User: The target is a universal stress protein from Alicyclobacillus: MNTVILAVDGSKPSEKAAASAADLLKHYPEARLIVVYAVHPAAFAGGGPVPPSVFEILDQEAQKLWERTRKVLDGLEERATFRTLTGHPVQVICSLAEQEHADLIVMGSHGRSAIDRVILGSVSHGVLNRAARPVLVVR

The starting minibinder, our first template, is: QPVPEVDFVFIFTYDKNDPEELESIKEILRFLRFLSENDGKEILYYTYDPEDGKRTELSAEEVEEFLNQ

In silico complex, binder last:
Amino acid sequence: MNTVILAVDGSKPSEKAAASAADLLKHYPEARLIVVYAVHPAAFAGGGPVPPSVFEILDQEAQKLWERTRKVLDGLEERATFRTLTGHPVQVICSLAEQEHADLIVMGSHGRSAIDRVILGSVSHGVLNRAARPVLVVR
Amino acid sequence: QPVPEVDFVFIFTYDKNDPEELESIKEILRFLRFLSENDGKEILYYTYDPEDGKRTELSAEEVEEFLNQ
Repeated sequence: MNTVILAVDGSKPSEKAAASAADLLKHYPEARLIVVYAVHPAAFAGGGPVPPSVFEILDQEAQKLWERTRKVLDGLEERATFRTLTGHPVQVICSLAEQEHADLIVMGSHGRSAIDRVILGSVSHGVLNRAARPVLVVR
Repeated sequence: QPVPEVDFVFIFTYDKNDPEELESIKEILRFLRFLSENDGKEILYYTYDPEDGKRTELSAEEVEEFLNQ
């Protein structure tokens, strides 16, 4: 166990996923964590460049998210790298996992707006269908 | 008796001819078993076939057989 990717979005399942990643780091002293916040800029599909103000908002969201995640990691954050990546979340997470040769992807079962208790939101379902890496989904 | 709440879903595929990948998956399975035994976590295990997208649930016995490969 060398490289773990944790996908976060500020949802409750995402925070539980961060707690599980912390337990993994305690159990595997040689493991490092890449914490990724994958965002899809709202204006790309509208046919124009994304305004700079959207990226400023995304940066503020990312800072808040990292601060919350760092508290969950509780002293393990020195073994973690935080990344904010823009694009389709499924594509971004899977590409990062291949680039980093990740041994495991950890993520919440659903995002902020998921209402289906059956287990998987669209991002986690997409990652499971596309990733060539083991996936731990946390509920 | 209450219905168990599922805490984790672990879904994986592996190349049976790649012993490093196999060992990595076994490490994860041992960790998940540790969580189940010590924290009472309920865990579902699936293998995933990338050709047809089919997920096949593994029983506790099948997970143990996997660990003993």

Expert: Every structure and outcome here is a computed prediction, not a laboratory measurement.

User: The first mutant is F to R at position 10, where the binder's F10 rests against target P134, V135 and L136. Should this edit go into affinity maturation?

Expert: No, it is predicted to undermine binding severely. The binder can no longer be placed reliably, probably because a charged side chain suits this nonpolar patch poorly.

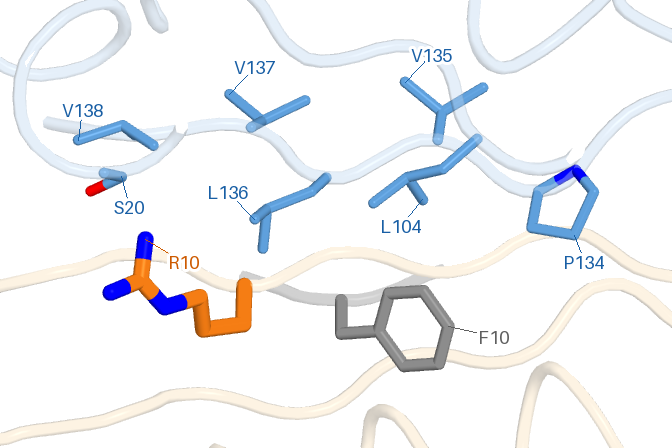
F to R at position 10, with the old side chain gray, the new one orange and target residues, including P134, V135 and L136, blue. Each close-up shows one of several predicted models, with close polar atoms joined by dashes; the discussion ignores those that don't recur across predictions.

User: Binder V9 shares a backbone hydrogen bond with target V137, next to the patch F10 covers. Is the target expected to be bound less tightly after V to Y at position 9 and F to W at position 10?

Expert: Yes, much less tightly, and no dependable binding arrangement emerges. The larger rings may disrupt strand pairing, though either edit could be responsible.

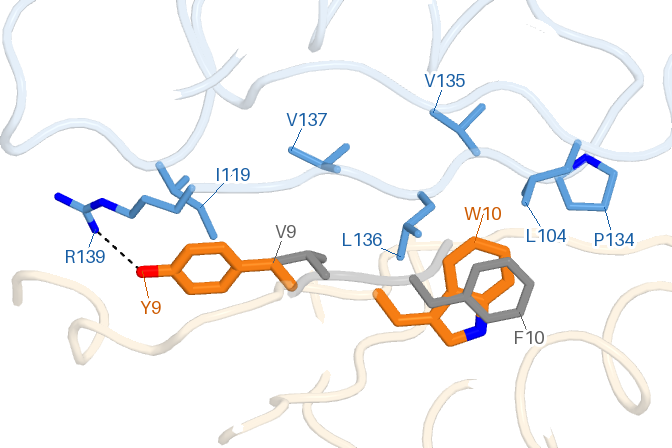
V to Y at position 9 and F to W at position 10, near target P134, L136 and V137.

User: Binder I11 touches target L128 and pairs with the backbone of V135. Is I to V at position 11 likely to strengthen predicted binding?

Expert: Yes, and this mutant becomes the template. V11 keeps both interactions, so the contacts don't explain the gain. Valine favors strands and, being smaller, may fit more comfortably.

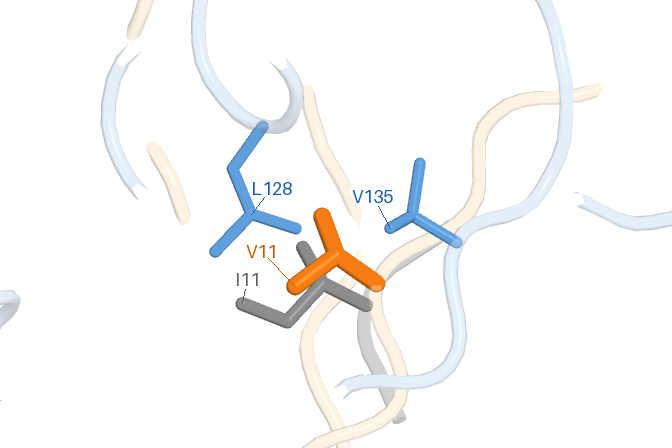
I to V at position 11, with target L128 and V135.

User: Binder E21, in the first helix, has no lasting contact with the target. Should we expect E to Q at position 21 to bind worse than the template?

Expert: No, about the same, so the template stays. Q21 doesn't engage the target either, which probably makes the lost charge unimportant.

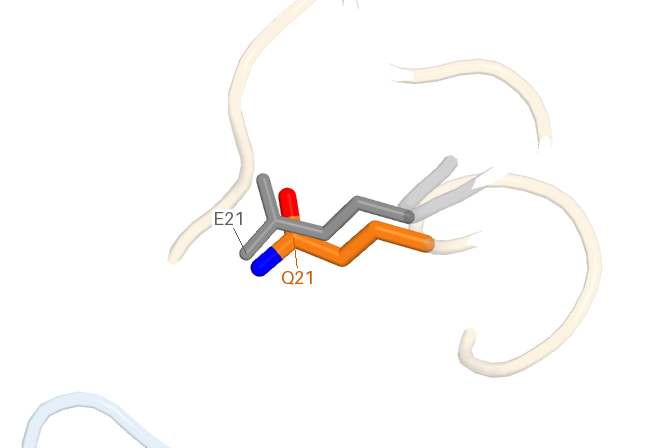
E to Q at position 21, with no target residue close enough to draw.

User: Binder F34 has no consistent partner in this template. Is predicted binding gained or reduced with F to Y at position 34?

Expert: Neither, and the edit is left out. Y34 leans on target H27, but that ring contact apparently adds little.

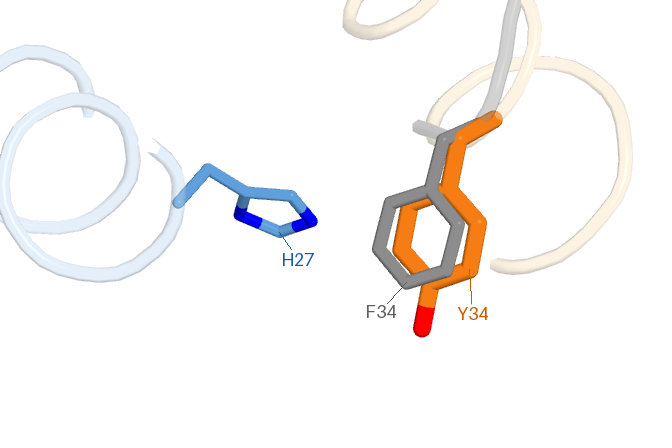
F to Y at position 34, beside target H27.

User: Binder E57, in the third strand, forms a salt bridge with target R117. Is modelled binding lower or higher after E to Q at position 57?

Expert: Lower, so E57 stays. Q57 holds no stable contact with the target. Since glutamine is similar in size, the negative charge is probably what matters.

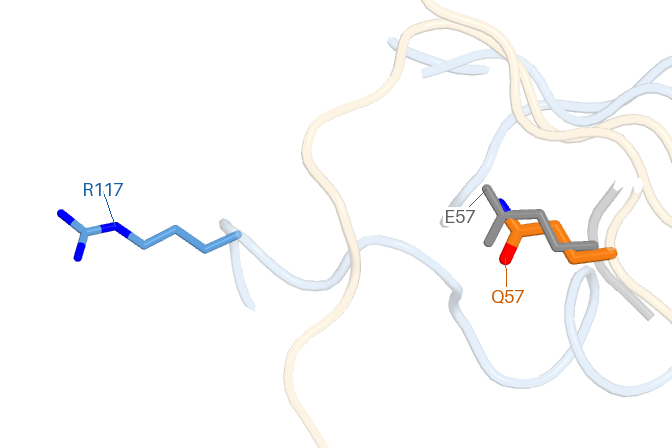
E to Q at position 57, beside target R117.

User: Binder T13, in a loop, grazes target A132, while helical F31 lies against target D23, L24, H27 and Y28. Should T to I at position 13 and F to W at position 31 go into affinity maturation?

Expert: Yes, together they are predicted to boost binding, and both enter the template. I13 settles against target A132. W31 contacts target S20, L24, H27 and L136 and hydrogen-bonds to D23. Elsewhere, binder S24 gains a hydrogen bond to target D103 and binder E27 meets target M1, while binder I25 leaves target P134.

Tryptophan offers a broader ring and an NH donor, and isoleucine adds nonpolar surface. Either or both could account for the improvement.

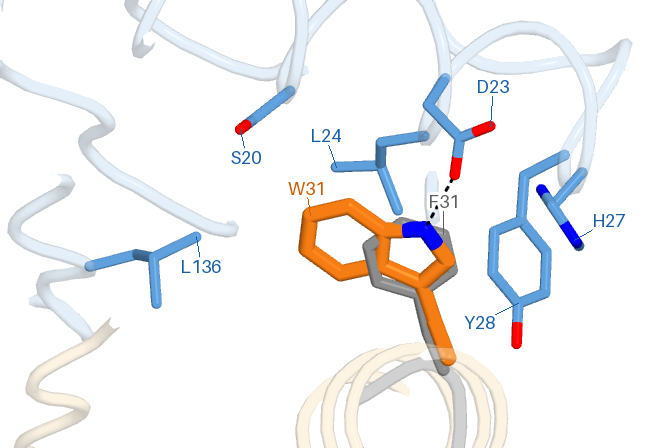
F to W at position 31, among target S20, D23, L24, H27 and L136.

User: Binder V3 brushes target R117, and binder R55, in the third strand, hydrogen-bonds to target N129. Is a looser hold predicted after V to L at position 3 and R to I at position 55?

Expert: Yes, far looser, so neither is kept. L3 still only brushes R117, I55 rests on target L120, and binder Y48 now lies against target N129. Isoleucine cannot replace arginine's hydrogen bond, a plausible cause, although the two edits aren't separated.

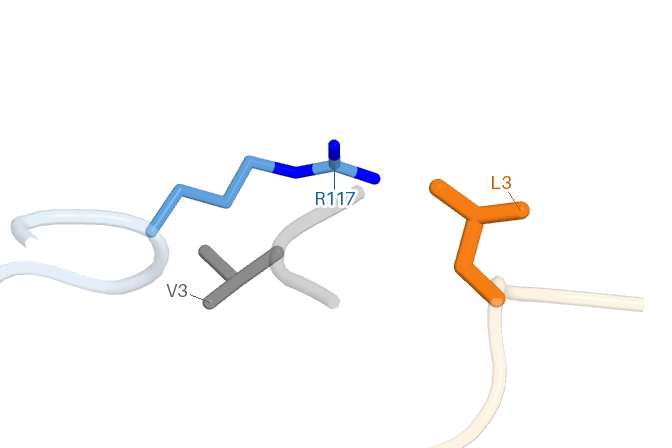
V to L at position 3 near target R117, with the old binder laid onto the new pose.

User: In the binder's first helix, R30 skims target Y28 and L32 sits against target L136. Are R to Q at position 30 and L to M at position 32 likely to strengthen modelled binding?

Expert: No, they are predicted to weaken it, and the template stands. Both contacts persist, and binder I28 picks up target P134, so the contacts offer no clear explanation. The lost charge or methionine's flexibility might carry a cost.

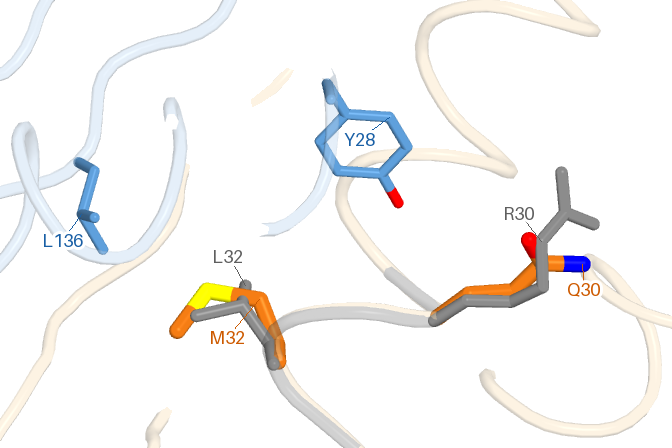
R to Q at position 30 and L to M at position 32, with target Y28 and L136.

User: Binder D7 pairs with the backbone of target R139, and binder F8 covers target L136 and V138. Is a mutant with D to E at position 7 and F to M at position 8 expected to bind worse?

Expert: No, about the same as the template, which is retained. E7 preserves the backbone bond, while M8 touches L136 but not V138. Keeping an acidic and a nonpolar residue here may be enough.

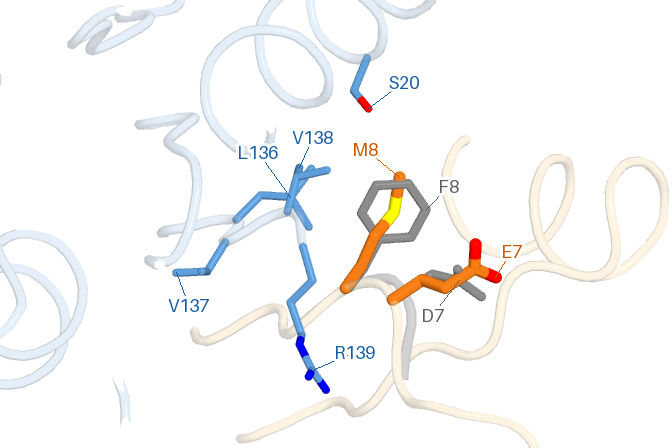
D to E at position 7 and F to M at position 8, near target L136, V138 and R139.

User: Binder V9 bonds to target V137 through the backbone. Is computed binding gained or reduced with V to I at position 9?

Expert: Neither; it's essentially unchanged, and V9 remains. I9 makes the same bond, probably because both branched residues suit a strand.

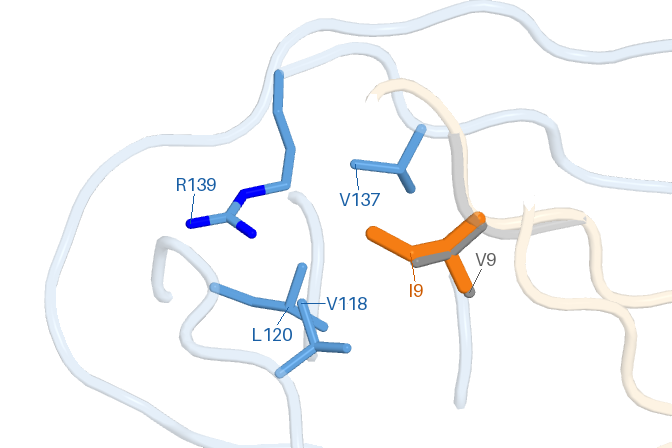
V to I at position 9, near target V118 and V137.

User: Binder D7 has its backbone bond to target R139, and binder F34 now rests on target H27. Is predicted binding lower or higher after D to V at position 7 and F to I at position 34?

Expert: Much lower, so both are dropped. V7 loses the bond and only grazes target V137 and V138, while I34 hardly reaches H27. Binder W31 gains target Y28 and binder Y48 bonds to the backbone of target N129, but binder E27 stops packing against target M1. The paired strand may fray at its end, though losing the ring at 34 could also contribute.

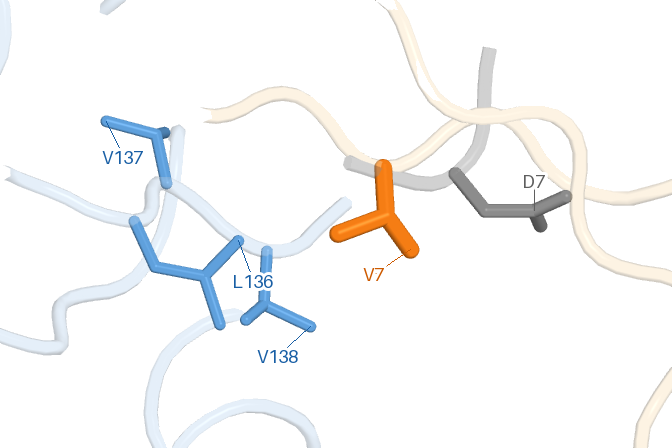
D to V at position 7, with target L136, V137 and V138.

User: Binder V3 lightly touches target R117, and binder I28 nestles against target M1 and L104. Should V to S at position 3 and I to V at position 28 go forward?

Expert: They are optional; predicted binding seems unaffected, and the template is unchanged. S3 has no regular partner, and V28 keeps L104 but loses M1. Binder I25 regains target P134, perhaps compensating for the shorter side chain.

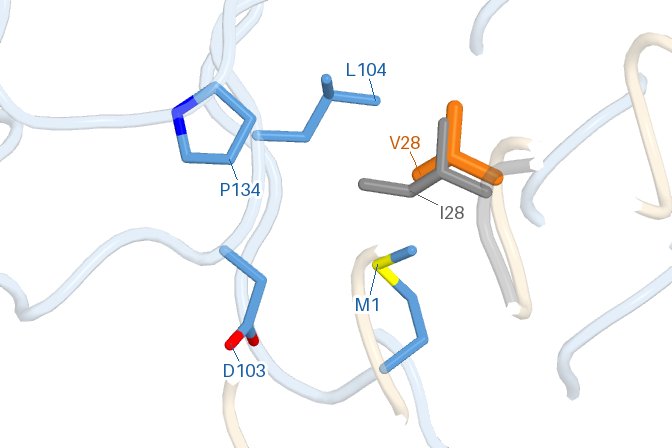
I to V at position 28, near target M1, L104 and P134.

User: Binder F10 contacts target L104, P134, V135 and L136, and binder I28 contacts target M1 and L104. Is the target expected to be held less tightly after F to M at position 10 and I to R at position 28?

Expert: Yes, far less tightly, so neither is adopted. The binder finds no convincing position on the target. Removing a ring and adding a charge probably spoils this shared hydrophobic cluster, but each edit's part is unknown.

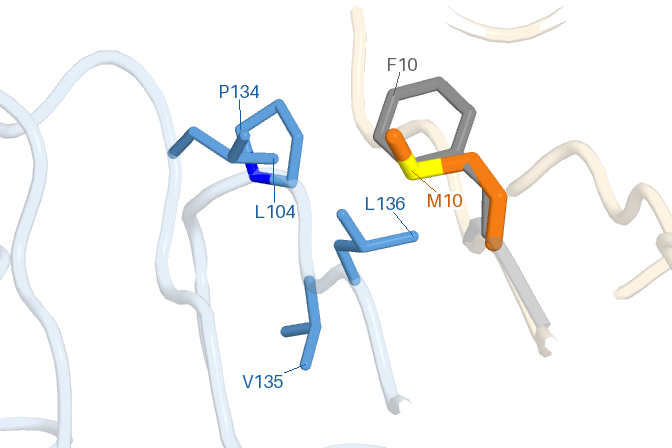
F to M at position 10, with target L104, P134, V135 and L136.

User: Binder P4, in a loop, skims target I119 and R139, and binder Y48, in the second strand, just reaches target N129. Are P to A at position 4 and Y to K at position 48 likely to strengthen computed binding?

Expert: Yes, and this mutant becomes the template. The backbone of A4 hydrogen-bonds to target R139, and K48 bonds to the backbones of target L128, N129 and A131. Binder Y46 also gains contact with target D116, and binder R55 with target I115.

Lysine's positive tip plausibly suits the exposed carbonyls where a target helix ends, while removing proline may free the loop. Neither edit can be credited alone.

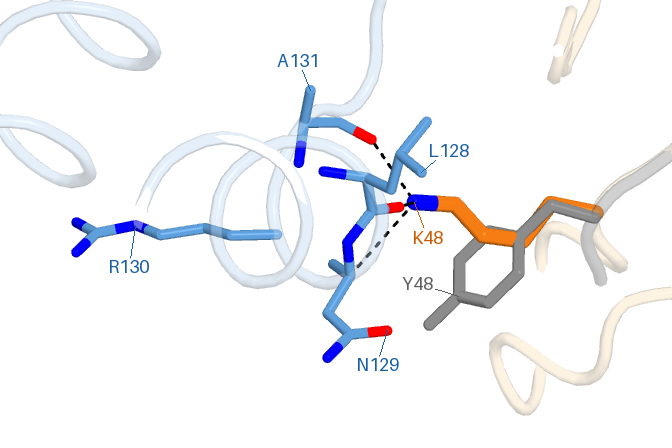
Y to K at position 48, with target L128, N129 and A131.

User: Binder S59 lies in a loop with no persistent target contact. Should we expect S to T at position 59 to bind worse than the template?

Expert: No, about the same, and S59 stays. T59 also lacks a partner, so its extra methyl group probably has nothing to act on.

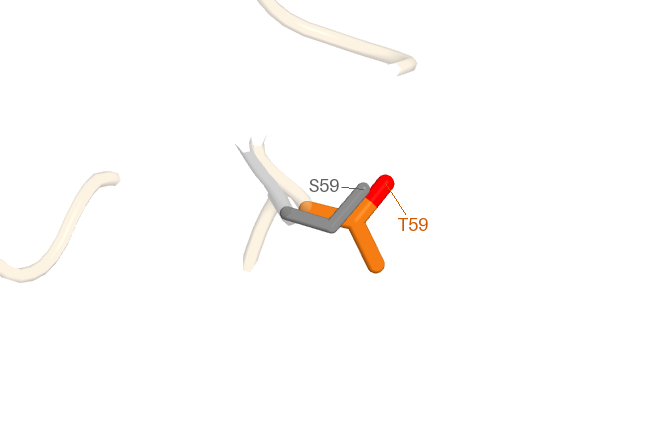
S to T at position 59, with no target residue near enough to show.

User: Binder V9 now touches target V118 besides pairing with V137, and binder S24 touches and hydrogen-bonds to target D103. Is predicted binding gained or reduced with V to I at position 9 and S to A at position 24?

Expert: Neither, so the template holds. I9 keeps both interactions, and A24 still touches D103 without the hydrogen bond, suggesting that this bond contributes little.

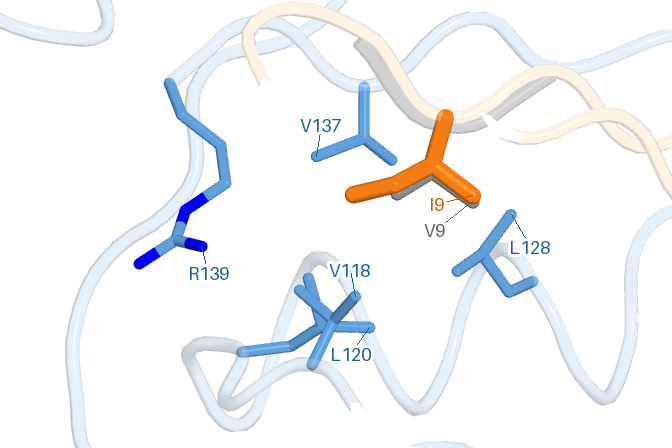
V to I at position 9, near target V118, L128 and V137.

User: Which design is best overall, and what does this target want from a binder?

Expert: The best carries P to A at position 4, I to V at position 11, T to I at position 13, F to W at position 31 and Y to K at position 48. Its interface is modelled with confidence, and it is predicted to bind far better than the start. Its sequence is: QPVAEVDFVFVFIYDKNDPEELESIKEILRWLRFLSENDGKEILYYTKDPEDGKRTELSAEEVEEFLNQ

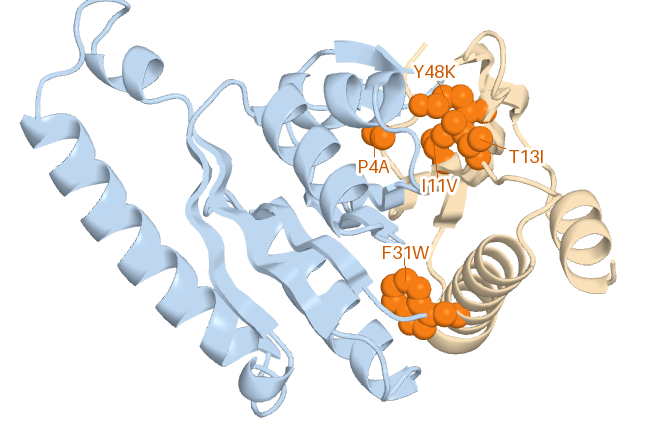
The final complex, with the target pale blue, the binder pale orange and side chains that differ from the start as orange spheres.

The predictions favor a binder whose positions 7, 9 and 11 pair with the backbone of target R139, V137 and V135. They accept D or E at 7, F or M at 8 and V or I at 9, prefer V to I at 11, and favor keeping F10 on the hydrophobic patch. The binder's helix extends that packing with nonpolar residues at 28 and 32, and W31 is favored together with I13.

Around this core, the predictions favor an acid at binder position 57 facing target R117, and donors such as binder K48 and R55 near target N129, with K48 accompanied by A4. They argue against putting arginine at 10 or neutralizing 57. With less certainty, because these edits come in pairs, they also discourage larger rings at 9 and 10, valine at 7, arginine at 28, isoleucine at 34 or 55, and Q30 combined with M32.